An exposed β-strand poses a two-part problem in recognition: its backbone offers hydrogen bonds at fixed spacing, while the surrounding side chains present a mixture of oily and charged surfaces. The site considered here, on a heme-binding protein from Bilophila, combines such a strand with flanking loops and a helix.

Target sequence: MNNAIPFRAVLDVLVRLESEAAGGAPVCVAIVNRTGKLAAFLSLDGTPERAGAIAQSKAYTAMRMELTTQAFHDRLVRENLSIADFCDPGFSTLPGGVPVFDETGRCIGGVGISGRKPQEDAELAERLVQKLMGKG

Starting minibinder, 66 residues: MPEVETYRDADGDHVIEIQIGNRNITIVMLRPSVEEVEGKDFDLPLSGYVFRLHFRDGEVYVRDVN

Co-folded model of the target and the binder:
């Protein structure tokens, strides 16, 4: 039974970041396991210092809510709730966080990207997770 | 040539600082399970170099292999 993203899969995300982010502003990626602990973090040169904490919050939120951070934002708007209602100062509704599910549909972690506009961060995070999950 | 520094942060996680000219790349990794990594090599291609990670006895050793 796997409660964590396999280490090889974690490395595959790190390896792909530079090429997936090519041609634009630098970014960082954070990967958290199901426990909420950081599995890995990589910051490309030139990434704003604040982006690291944001990427980690996005990954953490996506894992905890089992939703992209965009979907979490949309839920808060739809249900007229505040992020503070969830009582977790580590949460973020900024797009760029994506949950990771195993083959059985169980959430095993999250991936967060920060360093660009939120929509661009989200597109990068989605691409990294899709390749991690083996979609062809 | 790349300069690599490795150390542990306050949580005991591995930190790998890689300097390539005037560029700096920072990697932080949770301690992976011994079963997954002990005695094994993992290649991390970055910025035209390949960095080889070797895990032994709870430590990570990093060198470029280009």
């Amino acid at each position: 039974m796997n409660n964590a993203i396999p280490f090889r899969a974690v490395l595959d995300v790190l390896v792909r970041l530079e090429s997936e982010a090519a041609g634009g502003a630098p970014v960082c990626v954070a990967i958290v396991n199901r426990t909420g602990k950081l599995a890995a973090f990589l910051s490309l040169d030139g990434t704003p210092e604040r982006a690291g904490a944001i990427a980690q919050s996005k990954a953490y939120t996506a894992m905890r809510m089992e939703l992209t951070t965009q979907a979490f934002h949309d839920r808060l708007v739809r249900e007229n709730l505040s992020i503070a209602d969830f009582c977790d100062p580590g949460f973020s509704t900024l797009p760029g966080g994506v949950p990771v599910f195993d083959e059985t549909g169980r959430c095993i972690g999250g991936v967060g990207i920060s360093g660009r506009k939120p929509q661009e961060d989200a597109e990068l995070a989605e691409r990294l997770v899709q390749k991690l999950m083996g979609k062809g | 040539m790349p300069e690599v520094e490795t150390y542990r942060d306050a949580d005991g996680d591995h930190v790998i600082e890689i300097q390539i000219g005037n560029r700096n790349i920072t990697i932080v990794m949770l301690r992976p399970s011994v079963e997954e990594v002990e005695g094994k090599d993992f290649d991390l291609p970055l910025s035209g170099y390949v960095f080889r990670l070797h895990f032994r006895d709870g430590e990570v050793y990093v060198r470029d292999v280009n």

Every structure and binding outcome here is computed; none comes from measurement.

Initially, binder Thr26, Val28 and Leu30 pair their backbones with target Ser43, Phe41 and Ala39, while several binder side chains gather around target Phe7. Each design is compared with the baseline, the best design up to that point. Mutations always refer to the binder.

Ile27Val+Glu36Asp shortens two side chains: the isoleucine resting on target Leu42, and the glutamate that touches target Phe7 and hydrogen-bonds to its backbone. Predicted binding is essentially unchanged, and the baseline stands. Asp36 keeps the packing but loses the hydrogen bond, while Val27 pairs with the backbone of target Ser43, possibly in compensation.

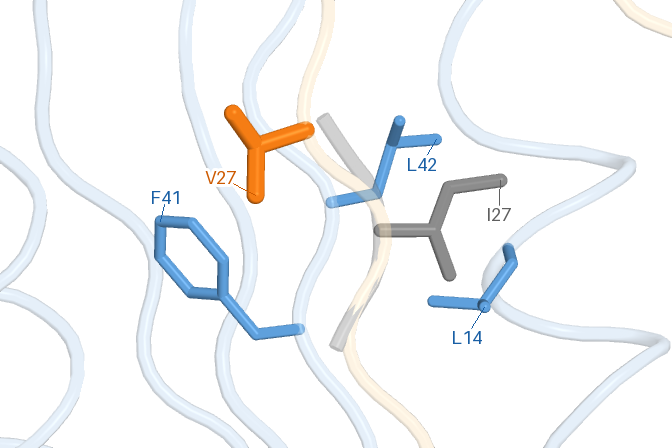
Ile27Val, with the old side chain gray, the new one orange, and target Leu14, Phe41 and Leu42 blue. Only one of the repeated predictions is pictured each time, with dashes for its possible hydrogen bonds; some don't hold up in repeat predictions, and the text doesn't count them.

Glu36Ile+Asp43Lys replaces the same glutamate and an aspartate that only grazes target Val15. Predicted affinity is lower. Neither new residue holds a steady contact, and the binder shifts, withdrawing its Pro32, Val37 and Phe42 from target Phe7. That loss may outweigh new salt bridges to target Lys37.

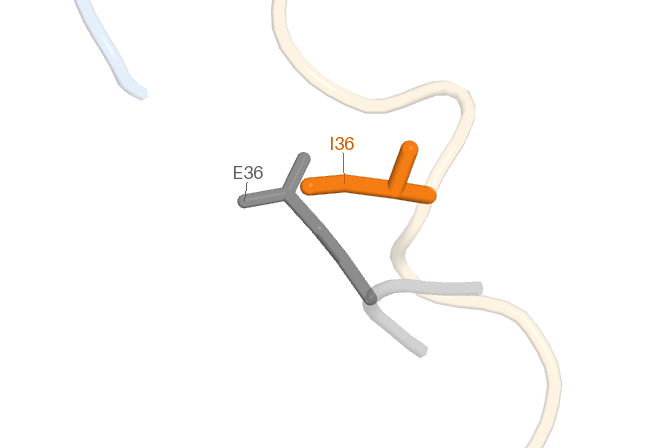
Glu36Ile, with the old binder laid onto the new pose and no target residue near enough to draw.

Asn24Tyr alters a loop residue whose backbone hydrogen-bonds to target Asp45. The mutation is predicted to be neutral. Tyrosine keeps the bond, as might be expected of a main-chain interaction.

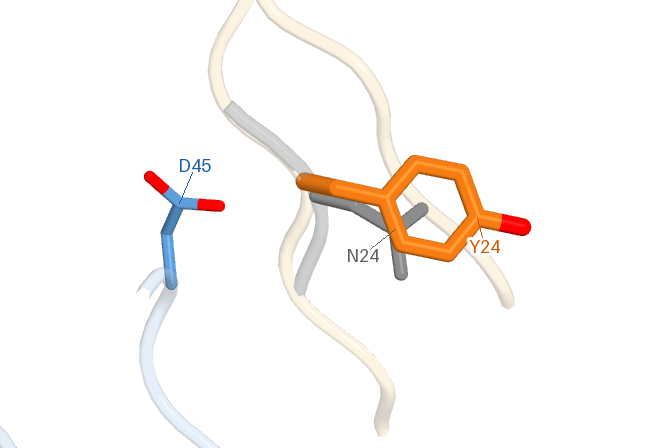
Asn24Tyr beside target Asp45.

Arg23Asp+Ile27Val reverses a charge lying against target Asp45 and trims the side chain on target Leu42. Predicted affinity stays about the same. Asp23 has no lasting contact, and Val27 again pairs with target Ser43. The arginine contact appears dispensable in this setting.

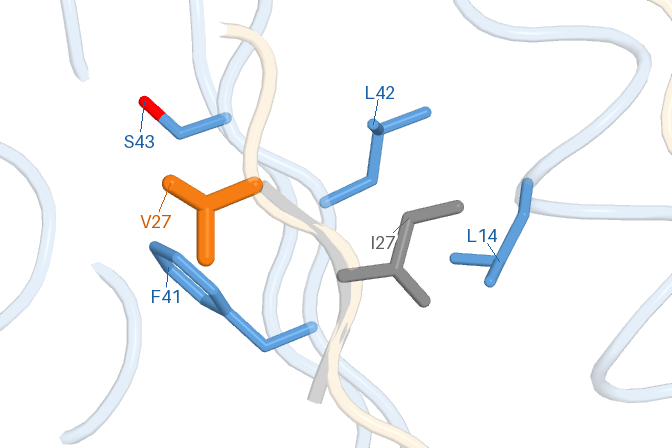
Ile27Val among target Leu14, Phe41, Leu42 and Ser43.

Val28Leu enlarges a strand residue that touches target Leu38 and Phe41 and pairs with the latter's backbone. The change is computed to be neutral, so the starting design remains the baseline. Leucine contacts target Leu42 instead, apparently an even trade.

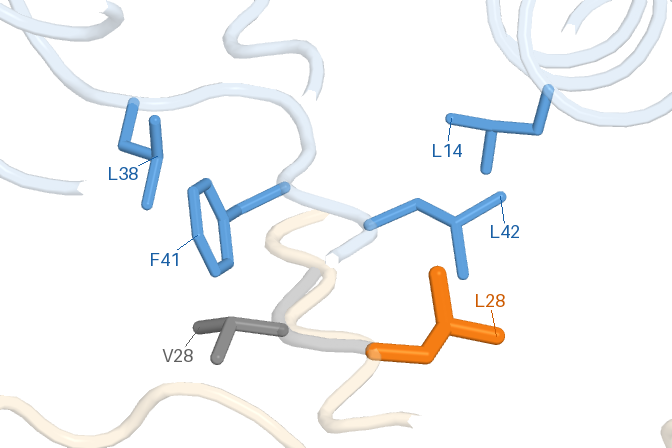
Val28Leu with target Leu14, Leu38, Phe41 and Leu42.

Asn24Pro returns to the loop residue bonded through its backbone to target Asp45. Predicted affinity is much higher, and this design becomes the baseline. Proline lies against Asp45, and binder Asp9, Asp11 and Asp13 form salt bridges with target Lys37. The strand pairing also moves by one residue, so that binder Ile27, Met29 and Arg31 now face target Ser43, Phe41 and Ala39. Unlike asparagine or tyrosine, proline lacks an amide hydrogen and restricts backbone rotation, which may settle the loop in this arrangement.

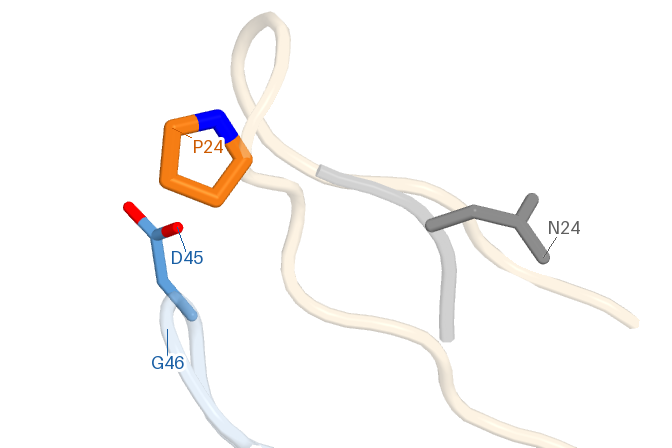
Asn24Pro near target Asp45 and Gly46, with the old binder superimposed on the new pose.

Arg31Val replaces a loop residue that touches target Ala39 and pairs with its backbone. Predicted binding is reduced. Valine merely brushes target Lys37 and Leu38, and binder Ile27 and Met29 lose their backbone bonds. Arginine may therefore secure one end of the paired segment.

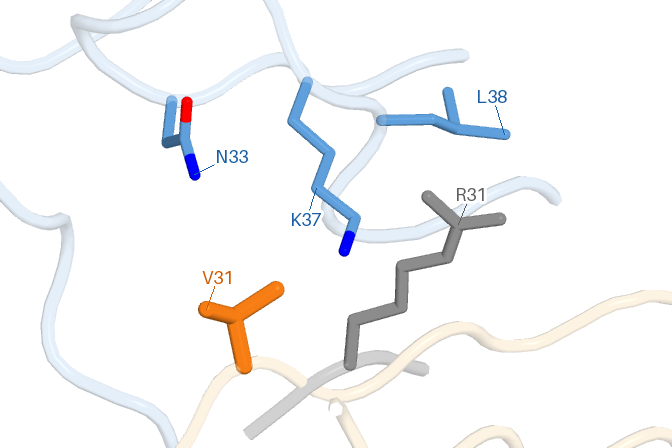
Arg31Val with target Asn33, Lys37 and Leu38, the old binder overlaid on the new pose.

Ile25Pro+Thr26Ile changes two residues where loop meets strand, both hydrogen-bonded to target Asp45. The pair is computed to be unfavorable. Ile26 rests against Asp45 and binder Arg23 gains a salt bridge to it, but Pro25 has no stable contact and the bridges to target Lys37 disappear. This design alone cannot separate the two mutations.

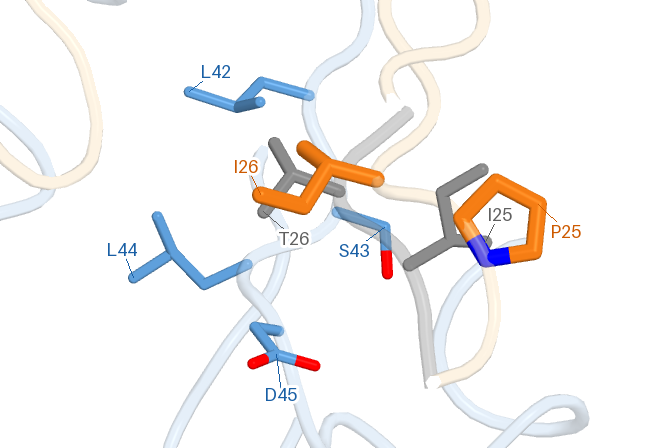
Ile25Pro+Thr26Ile alongside target Leu42, Ser43, Leu44 and Asp45.

Leu46Tyr puts an aromatic ring in place of a strand leucine touching target Glu18 and Leu42. It is predicted to be deleterious. Tyrosine keeps Glu18 but exchanges Leu42 for target Leu44, and the bridges to target Lys37 are lost. The larger ring probably fits less well between helix and strand.

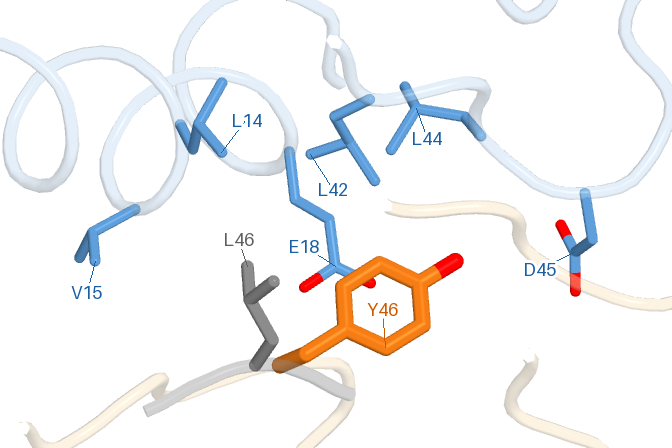
Leu46Tyr amid target Leu14, Val15, Glu18, Leu42 and Leu44.

Pro24Arg replaces the ring lying against target Asp45 with a flexible, positively charged residue. Predicted affinity is far lower. Arginine bonds to Asp45 through its backbone, the binder shifts, and its Thr26 pairs with target Ser43 as it did originally. This reversion suggests that backbone shape matters more here than complementary charge.

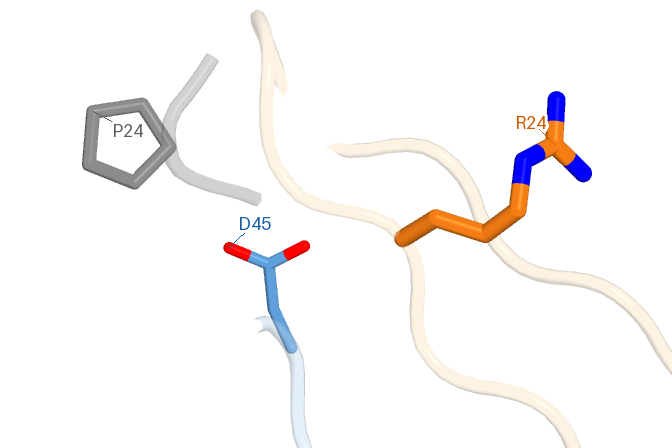
Pro24Arg beside target Asp45, with the old binder aligned to the new pose.

Ile25Pro, now alone, alters the loop residue whose backbone bonds to target Asp45. Predicted binding is reduced. That bond and the bridges to target Lys37 vanish, as in the double mutant, so this proline could account for the earlier result. The constraint that suits position 24 seems misplaced one residue later.

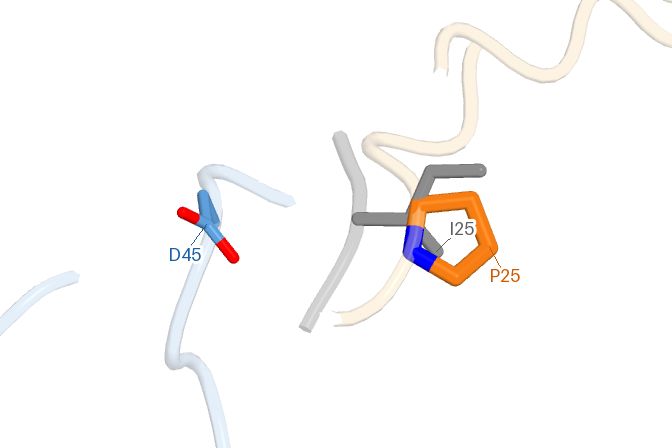
Ile25Pro with target Asp45.

Asp13Leu+Thr26Ile replaces two polar strand residues, one salt-bridged to target Lys37 and the other hydrogen-bonded to the backbone of target Asp45. Predicted binding is improved, and both mutations join Pro24 in the baseline. Leu13 meets target Leu38, Ile26 lies against Asp45, and binder Ile27 and Met29 close onto target Phe41. Binder Arg23 also gains a salt bridge to Asp45. Added nonpolar packing plausibly outweighs the lost Lys37 bridges, though neither mutation can be credited separately.

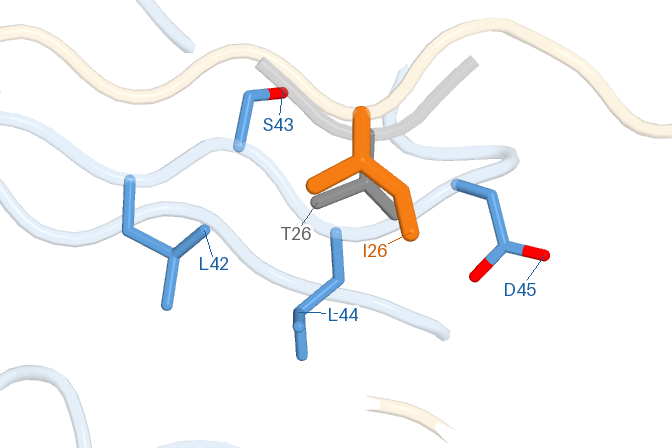
Thr26Ile near target Leu42, Ser43, Leu44 and Asp45.

Met29His+Phe42Tyr adds polarity at two strand positions. The methionine packs and pairs with target Phe41, while the phenylalanine touches target Phe7, Arg8 and Leu11. The combination is computed to be strongly unfavorable. Histidine retains both interactions, but Tyr42 loses Arg8 and binder Ile27 leaves Phe41. These modest changes hardly explain so large an effect; the cost of burying polar groups may contribute.

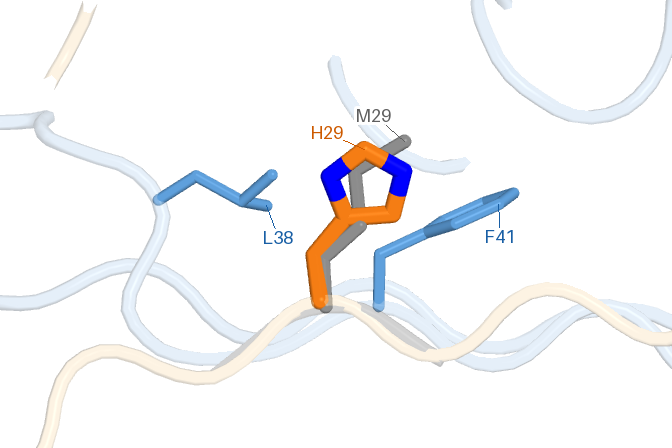
Met29His beside target Leu38 and Phe41.

Arg31Trp replaces an arginine that now touches target Lys37 and Ala39 and hydrogen-bonds to the backbones of target Leu38 and Ala39. Predicted binding is sharply reduced. Tryptophan finds no steady partner, and the binder moves, losing packing at its Leu13, Pro24 and Ile26. As with valine, a hydrophobic substitute seems unable to anchor this end of the strand.

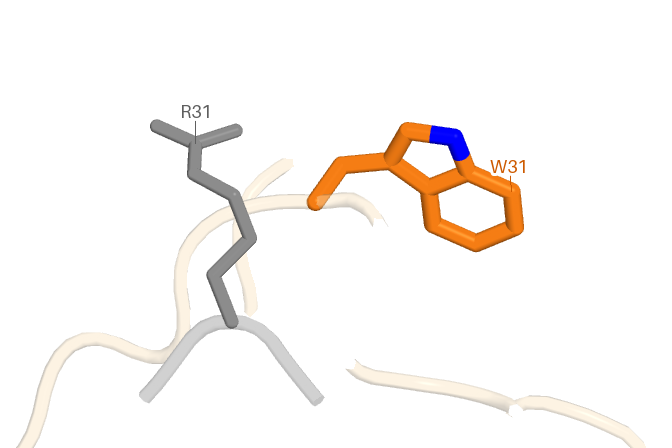
Arg31Trp, with the old binder laid over the new pose and no target residue within drawing range.

Glu36Phe offers an aromatic ring where glutamate touches target Phe7 and bonds to its backbone. The mutation is predicted to be highly deleterious. Phenylalanine still meets Phe7, but the hydrogen bond is gone, and the shifted binder loses contacts at Leu13 and Pro24. An acidic residue may help orient this loop, since the design with aspartate is tolerated while the one with isoleucine also shifts.

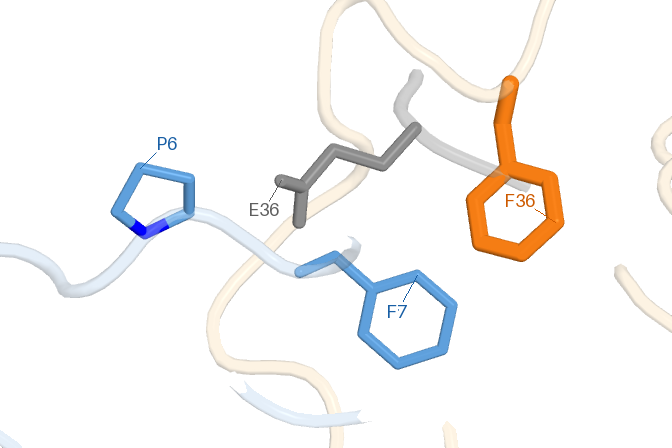
Glu36Phe next to target Pro6 and Phe7.

Leu46Lys+Ser47Arg places positive charges where leucine touches target Leu42 and serine hydrogen-bonds to target Glu18. Predicted affinity is much lower. Lysine bonds to the backbone of target Leu14 and arginine forms a salt bridge with target Asp45, but the original contacts are lost, along with some packing by binder Pro24, Ile26 and Ile27. The new polar interactions apparently cannot repay those losses.

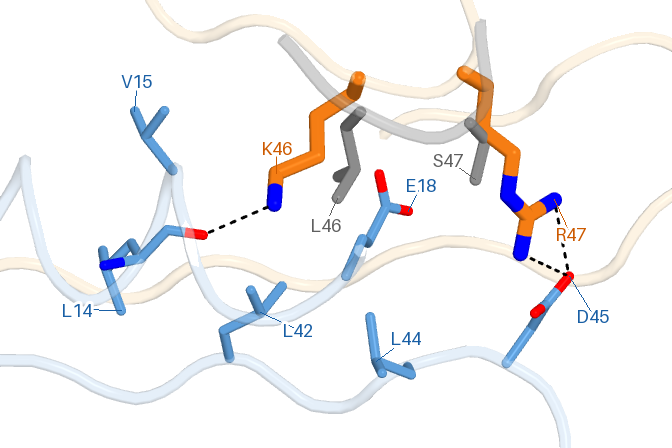
Leu46Lys+Ser47Arg with target Leu14, Glu18, Leu42 and Asp45.

The best design overall is Asp13Leu+Asn24Pro+Thr26Ile, with a confidently modelled interface and much higher predicted affinity than the start.

Final sequence: MPEVETYRDADGLHVIEIQIGNRPIIIVMLRPSVEEVEGKDFDLPLSGYVFRLHFRDGEVYVRDVN

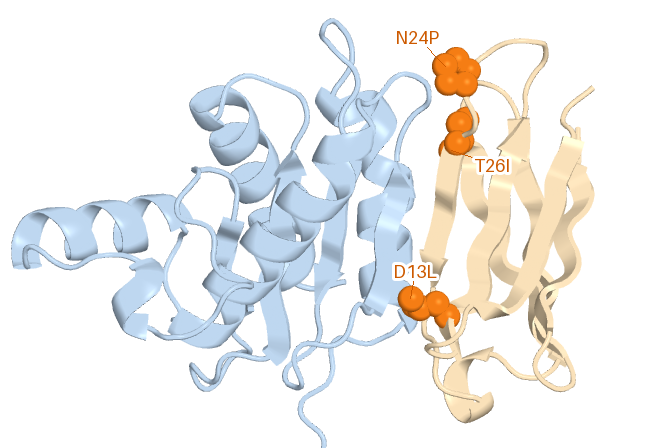
The final complex, with the target pale blue, the binder pale orange, and side chains that differ from the start as orange spheres.

For this target, the predictions favor a binder whose positions 27, 29 and 31 pair with the backbones of target Ser43, Phe41 and Ala39, flanked by proline at 24 and arginine at 31. They also favor nonpolar packing along that segment: binder Leu13 and Ile26, taken together, against target Leu38 and Asp45, binder Ile27 and Met29 against target Phe41, and binder Leu46 against target Leu42. On the helix, target Phe7 is best surrounded by hydrophobic binder residues, including Phe42, with an acidic side chain at binder position 36, while binder Ser47 hydrogen-bonds to target Glu18.

The predictions disfavor proline at binder position 25, hydrophobic replacements at 31 or 36, tyrosine at 46, added polarity at 29 and 42 together, and paired positive charges at 46 and 47. Salt bridges to target Lys37 appear negotiable, and are a poorer guide to predicted affinity than loop shape and close packing.